The starting design is a 68-residue minibinder made of strands and loops, and the predictions find no definite place for it on its target, a eukaryotic GMP phosphodiesterase delta subunit domain-containing protein. All structures and binding effects described here are computed, not measured.

Target sequence: MSTSTYPENITPEYVSQLTEATSTFLCPLSANVYGIEFVYFKVRDLESGMVLFEVQSEEDSVSEPPQDDSFRTVKYQLGPDFLKLKALGSTIDFLVGPREVRNFRMIERHYFRNVLLKSFDFNLDFCIPNTRNSWEVIYEIPELPADLEQLMIESPWETKSDSFYFVQNQLIMHNKAEYNYSDLS

Starting binder: MRRRRLRVRINILYRDARGRRRQIPLEFEAEADEPTVVTFYYEDDDGDLYEVIVEYNGGIPIGPRRIR

Predicted complex (target, then binder):
């Protein structure tokens, strides 16, 4: 009997059939055999140009990979006006190790409880080994019924996302997020 | 070995005491593999003073709390 295992053969097609956020991670941290390391993350509102978040790794630092799952789950405290935005531009810079990366693909699915709100599917055909790569993607925020939006605002942390990263259709990373759209003040 | 350090810039969106949409720009350093907790004090142009406690673990901090 296995006491700690991960599902085998998690594919883009498998995750695209899910009807709610997963309860656990679908791959171990060690699945990242390509040495992919995120070193810069920026999110901006495309309409106004306002930068909402910007995170940059300092170049003179070295870290070891996280040893537990807490650092691949994120909580976003957003206000209700966040749901009024039309589109976000996301910039991700990442380092790639010596192994060639082909068909680097991110599928990110957003749910409120058991309702799929939106599924995003981004692909980058090729990453040059041993380089810093930059990936820009556009998140179009779905227009939701007003009663659903209000329920999401009233239900902190019940809006959730899974981000699945694949190389040649093999799952290598899995990140989770939870969202709170209630008023901050 | 040194831990990986992150430079974080956040614009915190909030509504002030009059219901107006405002933002607080913050910048701080964090560690990639442990939580960072910092406290900021921000006075808006109406003279309202806010305490902003940031607990960064890949997310947005808990919003400002008006002090006076």
């Amino acid at each position: 009997m296995s006491t700690s295992t991960y599902p085998e053969n998690i594919t883009p097609e498998y995750v695209s059939q899910l009807t709610e956020a997963t309860s656990t991670f679908l791959c171990p941290l060690s699945a990242n055999v390509y040495g992919i390391e995120f070193v810069y993350f920026k999110v901006r509102d495309l309409e106004s140009g306002m930068v909402l978040f910007e995170v940059q790794s300092e170049e003179d630092s070295v870290s070891e990979p996280p040893q537990d799952d807490s650092f691949r789950t994120v909580k976003y405290q957003l206000g209700p006006d966040f749901l009024k935005l039309k589109a976000l531009g996301s910039t991700i810079d990442f380092l790639v190790g010596p192994r060639e990366v082909r068909n680097f693909r991110m599928i990110e699915r957003h749910y409120f409880r058991n309702v799929l709100l939106k599924s995003f599917d981004f692909n980058l055909d090729f990453c040059i080994p041993n380089t810093r790569n930059s990936w820009e993607v556009i998140y179009e925020i779905p227009e939701l019924p007003a009663d659903l939006e209000q329920l999401m605002i009233e239900s902190p942390w019940e809006t959730k996302s899974d981000s699945f990263y694949f190389v040649q259709n093999q799952l290598i990373m899995h990140n989770k997020a939870e969202y709170n759209y209630s008023d901050l003040s | 070995m040194r831990r990986r350090r992150l430079r974080v810039r956040i614009n915190i969106l909030y509504r002030d005491a009059r219901g107006r949409r405002r933002q607080i720009p913050l910048e701080f350093e964090a560690e990639a593999d442990e939580p960072t907790v910092v406290t900021f004090y921000y006075e808006d142009d109406d003279g309202d003073l806010y305490e902003v406690i940031v607990e960064y673990n890949g997310g947005i901090p808990i919003g400002p709390r008006r002090i006076r």

Each design mutates the best binder so far, called the working design.

## Design 1: positions 8, 56 and 58

Following V8→H, Y56→S and G58→M, the binder is predicted to bind less tightly than the starting design. The mutations fall in strand 1, strand 4 and a loop, respectively. Neither version docks convincingly, so contacts cannot explain the loss, and the mutations are dropped.

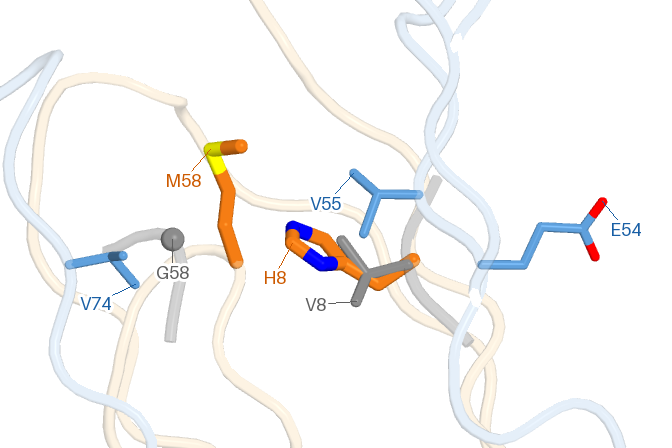
V8→H and G58→M with target E54, V55 and V74, showing old side chains in gray, new ones in orange and target residues in blue. Dashes in these pictures mark polar contacts in a single prediction; the discussion ignores those that don't recur across predictions.

## Design 2: position 9

Computed against the working design, R9→F in strand 1 is flat for binding. Trading a positive charge for an aromatic ring leaves the binder's placement uncertain, and the starting sequence stays.

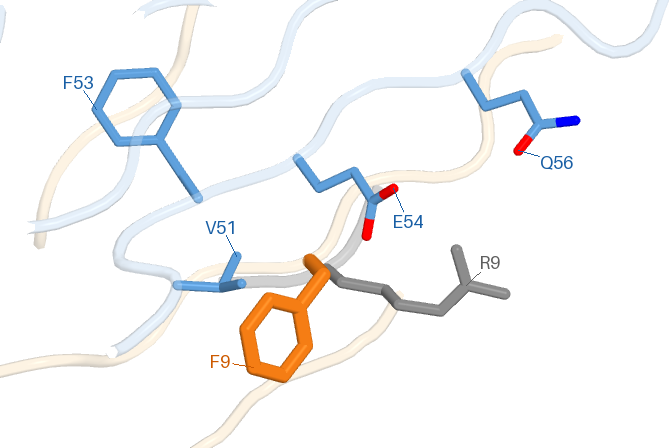
R9→F with target V51, F53, E54 and Q56.

## Design 3: positions 6 and 63

L6→Y in strand 1 and G63→L in strand 5 yield a binder expected to grip about as firmly as the working design. The larger side chains produce no reliable interface and are not kept.

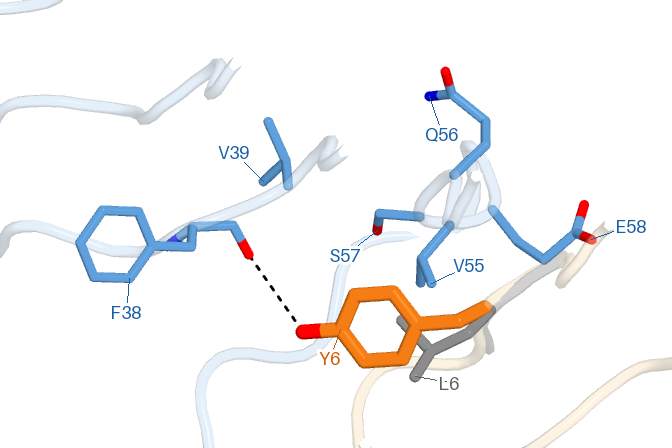
L6→Y with target V55, Q56, S57 and E58.

## Design 4: positions 12, 23 and 34

With I12→V, Q23→P and E34→R, predicted binding strength seems level with the working design. These mutations, in strand 1, strand 2 and a loop, still leave the binder without a settled position. None is retained.

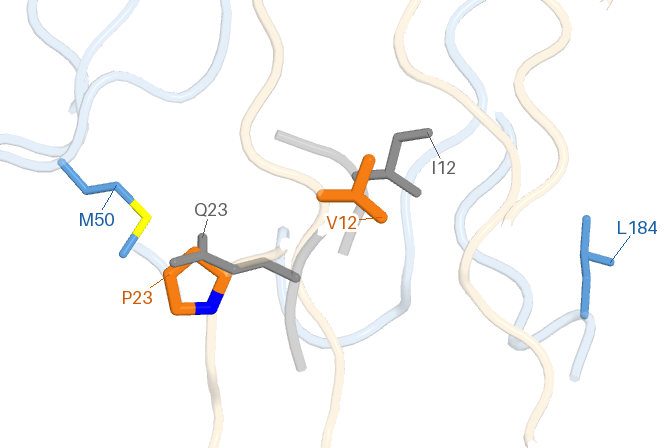
Q23→P and I12→V with target M50 and L184.

## Design 5: position 64

Following P64→L, the binder is predicted to bind more tightly. It now adopts a well-defined pose, with L64 in strand 5 against target L184. Leucine offers a larger nonpolar side chain and restores the backbone NH that proline lacks, and either could help the strand settle on the target. This becomes the working design.

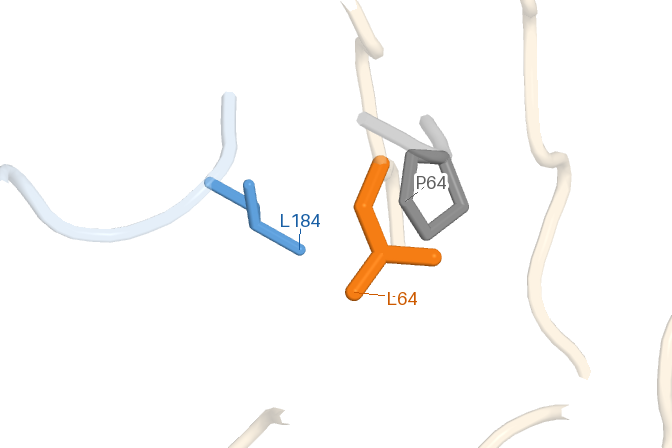
P64→L with target L184.

## Design 6: positions 9, 10 and 63

For R9→F, I10→V and G63→Y, the computed outcome against the working design is positive. Binder position 9 gives up a salt bridge to target E54 but keeps their backbone hydrogen bond, and the new ring lies against target V51 and E54. V10 meets target F53 as isoleucine does, while position 63 still has no stable partner. Elsewhere, binder I62 reaches target Q77 and binder Q23 leaves target M50.

R9→F is neutral in design 2, so the ring may help only once the binder is seated, though its share is not isolated here. All three mutations carry forward.

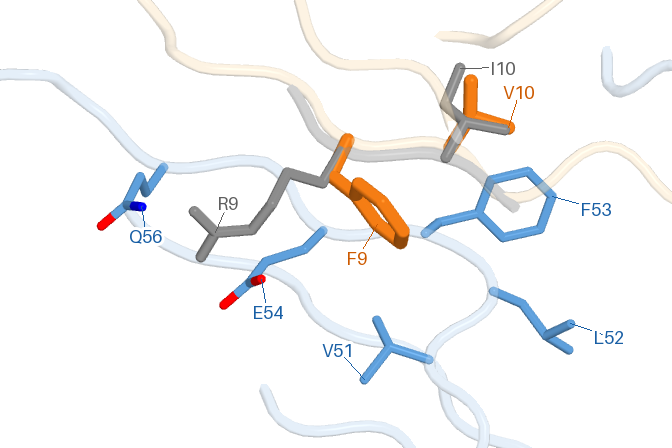
R9→F and I10→V with target V51, F53 and E54.

## Design 7: positions 13 and 64

L13→M and L64→F yield a modelled grip about as firm as the working design's. M13 in strand 1 touches target M50 and L52 just as leucine does, and F64 extends from target L184 to S185. Binder R21 loses its salt bridge to target D81. Both mutated sites appear to tolerate another nonpolar side chain, but the leucines stay.

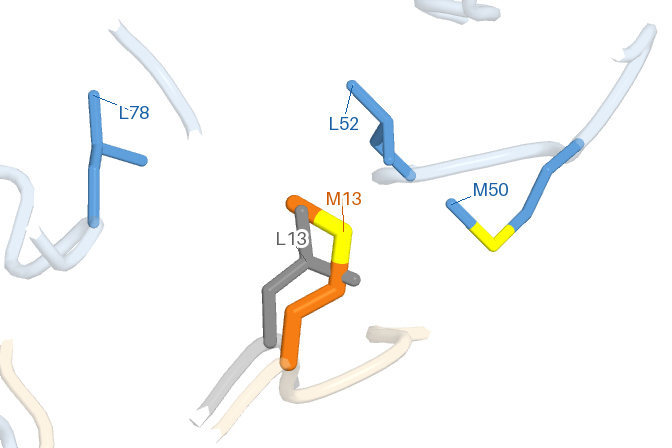
L13→M with target M50, L52 and L78.

## Design 8: positions 9 and 11

Predicted binding strength for the F9→V, N11→S variant seems lower than for the working design. V9 keeps the backbone bond to target E54 but loses the ring's packing against V51 and E54. S11 keeps the backbone bond to target L52, shifts its packing from L52 to M50, and hydrogen-bonds to the backbone of target V51. Valine may be too short to cover this surface, although either mutation could be responsible. Both are discarded.

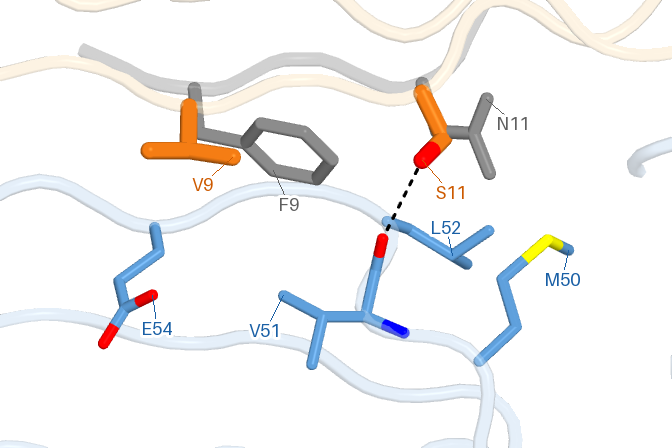
N11→S and F9→V with target M50, V51, L52 and E54.

## Design 9: positions 11, 21 and 64

Following N11→I, R21→L and L64→I, the binder is expected to bind far less tightly. In the working design, N11 pairs with target L52, R21 in strand 2 forms a salt bridge with target D81, and L64 rests on target L184. The variant has no dependable pose at all. Disturbing several attachment points together may be the cause, but the effects cannot be separated. The working design stands.

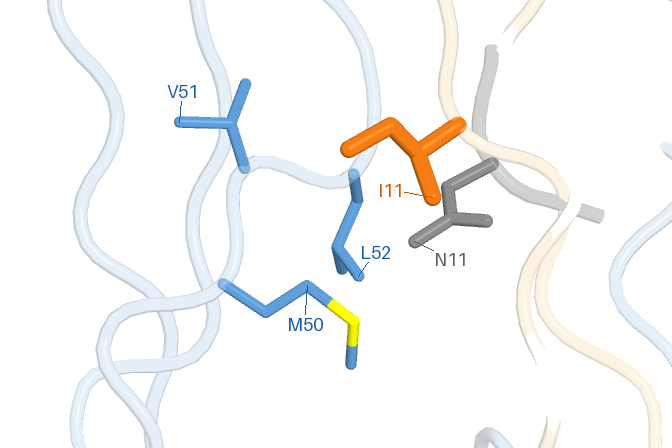
N11→I with target M50, V51 and L52.

## Design 10: positions 7 and 9

Computed against the working design, R7→K with F9→V is negative for binding. K7 in strand 1 preserves the backbone bond to target Q56 and adds contact with target E58, while binder Q23 returns to target M50. V9 again loses the packing against target V51 and E54. That loss, shared with design 8, makes the missing ring the likelier cause. Neither mutation is kept.

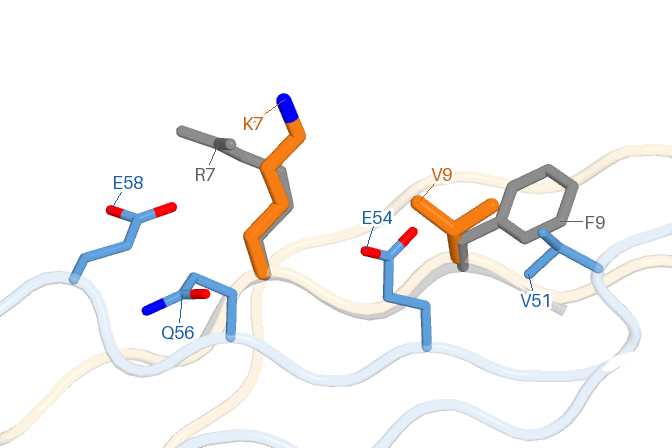
R7→K and F9→V with target V51, E54, Q56 and E58.

## Design 11: position 7

R7→Q yields a binder predicted to grip about as firmly as the working design. Either residue bonds to target Q56 through its backbone, which suggests that the positive charge matters little. A new contact between binder R4 and target E37 brings no evident benefit, and R7 stays.

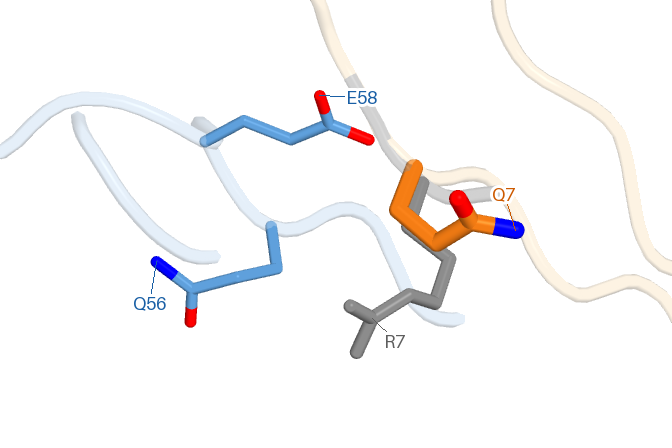
R7→Q with target Q56 and E58.

## Design 12: position 21

Modelled binding strength for R21→N seems lower than for the working design. Arginine lies against target D81 and pairs with its charge, whereas the shorter, neutral asparagine offers only a hydrogen bond. Binder R15 also loses its salt bridge to D81, and binder L13 leaves target L52. New contacts from binder R4 and N57 to target E37 and F71, respectively, do not compensate.

Design 7 loses the R21 salt bridge at no net cost, so the wider loosening may be what matters here. R21 is retained.

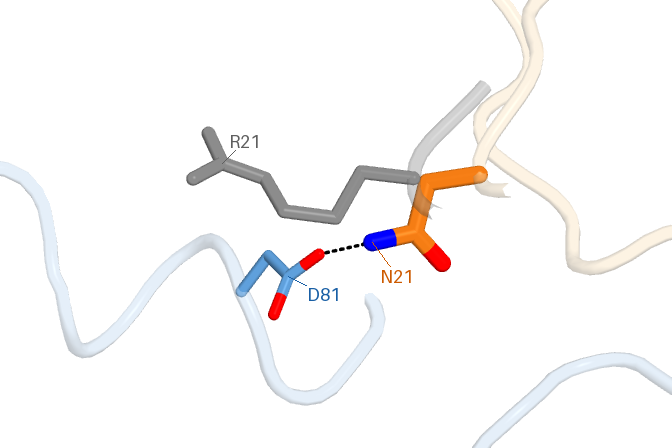
R21→N with target D81.

## Design 13: positions 57 and 61

Following N57→M and P61→Q, the binder is predicted to bind far more tightly. Loop residue N57 only grazes target V74, whereas methionine settles against target F71, a natural partner for its flexible, nonpolar chain. In strand 5, P61 just brushes target K75 and Q77, while glutamine fits against K75 and W157. Binder I62 exchanges packing against target Q77 for a hydrogen bond to it from the backbone, and reaches target L184.

As in design 5, removing a proline may free strand 5 to align with the target, but neither mutation is tested alone. Both carry forward.

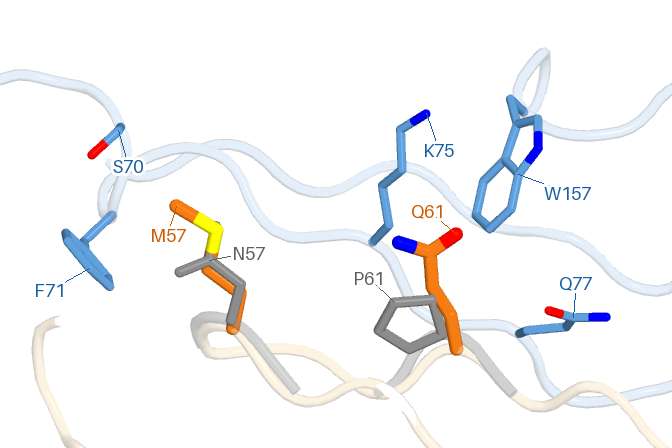
P61→Q and N57→M with target F71, K75, Q77 and W157.

## Design 14: positions 6 and 12

For L6→Q and I12→V, the computed outcome against the working design is positive. Q6 keeps leucine's contacts with target V55 and S57 and adds a hydrogen bond to S57, so an amide plausibly suits this partly polar spot. Position 12 only skims target L184 before and after.

Elsewhere, binder N11 bonds to the backbone of target V51, binder I60 meets target L78, and binder I62 pairs backbones with target Q77. The gain may therefore include a broader adjustment in fit. Both mutations join the working design.

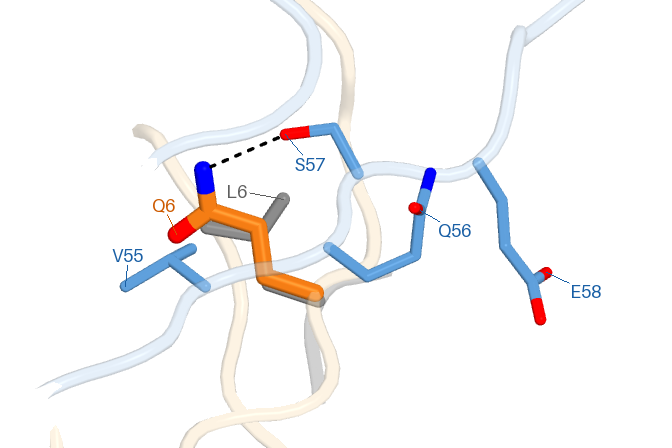
L6→Q with target V55, Q56, S57 and E58.

## Design 15: positions 8 and 63

V8→F and Y63→K yield a binder expected to grip far less firmly than the working design. V8 sits against target V55, and the larger ring also reaches target F53. Y63 by now lies against target Q77 and hydrogen-bonds to it, while lysine loses both interactions and scarcely reaches target L184. Binder F9, Y56 and I60 also lose packing with target E54, F53 and L78, respectively.

The ring may crowd its neighbours, the tyrosine may be missed, or both. The pair is dropped.

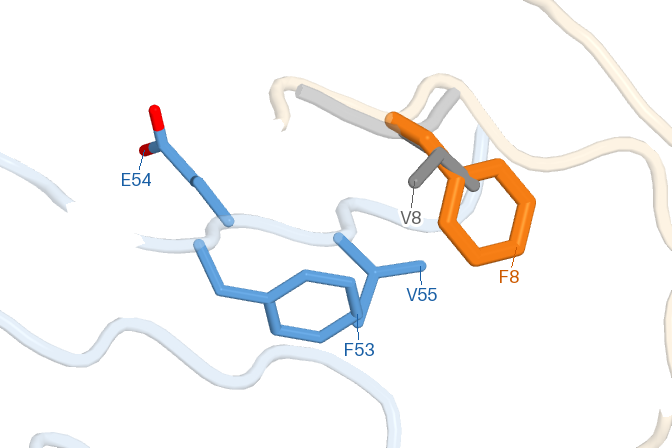
V8→F with target F53, E54 and V55.

## Design 16: positions 7 and 13

Predicted binding strength with R7→F and L13→Q seems lower than for the working design. F7 keeps the backbone bond to target Q56, but Q13 makes only glancing contact with target M50, L52 and L184. Binder N11, I60 and Q61 lose packing with target M50, L78 and Q77, respectively, although R21 regains its salt bridge to target D81. Replacing leucine with a polar amide against M50 and L52 is the likelier cause, though it is not isolated. Neither mutation is kept.

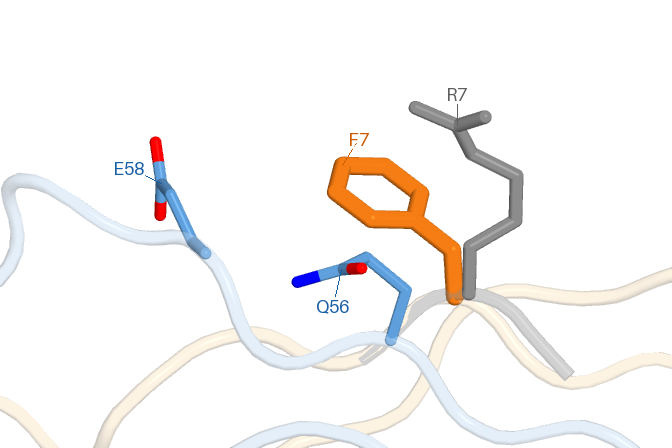
R7→F with target Q56 and E58.

## What the predictions favor

The best overall is design 14, predicted to bind far better than the start through a confidently modelled interface. It carries L6→Q, R9→F, I10→V, I12→V, N57→M, P61→Q, G63→Y and P64→L.

Final binder: MRRRRQRVFVNVLYRDARGRRRQIPLEFEAEADEPTVVTFYYEDDDGDLYEVIVEYMGGIQIYLRRIR

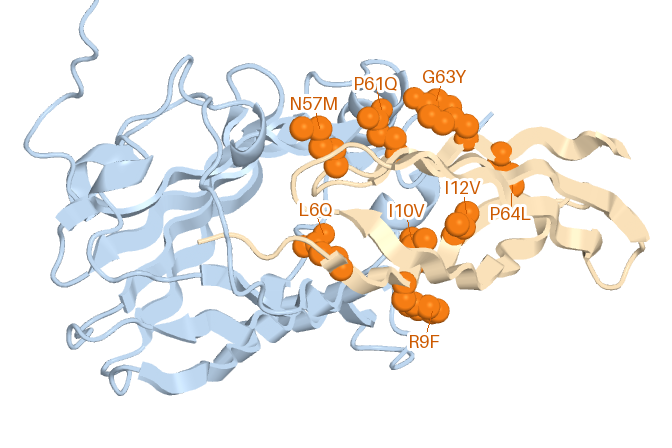
The final complex, with the target in pale blue, the binder in pale orange and side chains that differ from the start as orange spheres.

The predictions favor a binder that pairs backbones with two stretches of the target. In strand 1, binder R5, R7, F9 and N11 bond to target E58, Q56, E54 and L52. In strand 5, binder I60 and I62 pair along target K75 to Q77, and L64 adds a backbone bond to target L184.

Along strand 1, the favored side chains are an amide at 6, a compact nonpolar residue at 8, an aromatic ring at 9, and leucine or methionine at 13. Position 7 accepts arginine or glutamine. Near target D81, arginines are favored at binder 15 and 21, though only R15 holds the salt bridge in the final model. The remaining interface favors nonpolar contact from binder Y56, M57, I60 and L64, with Q61 against target W157 and Y63 hydrogen-bonding to target Q77.

The predictions argue against proline at 64 and asparagine at 21. On the less certain evidence of combined mutations, they also disfavor proline at 61, bulky rings at 8, valine at 9, glutamine at 13 and lysine at 63.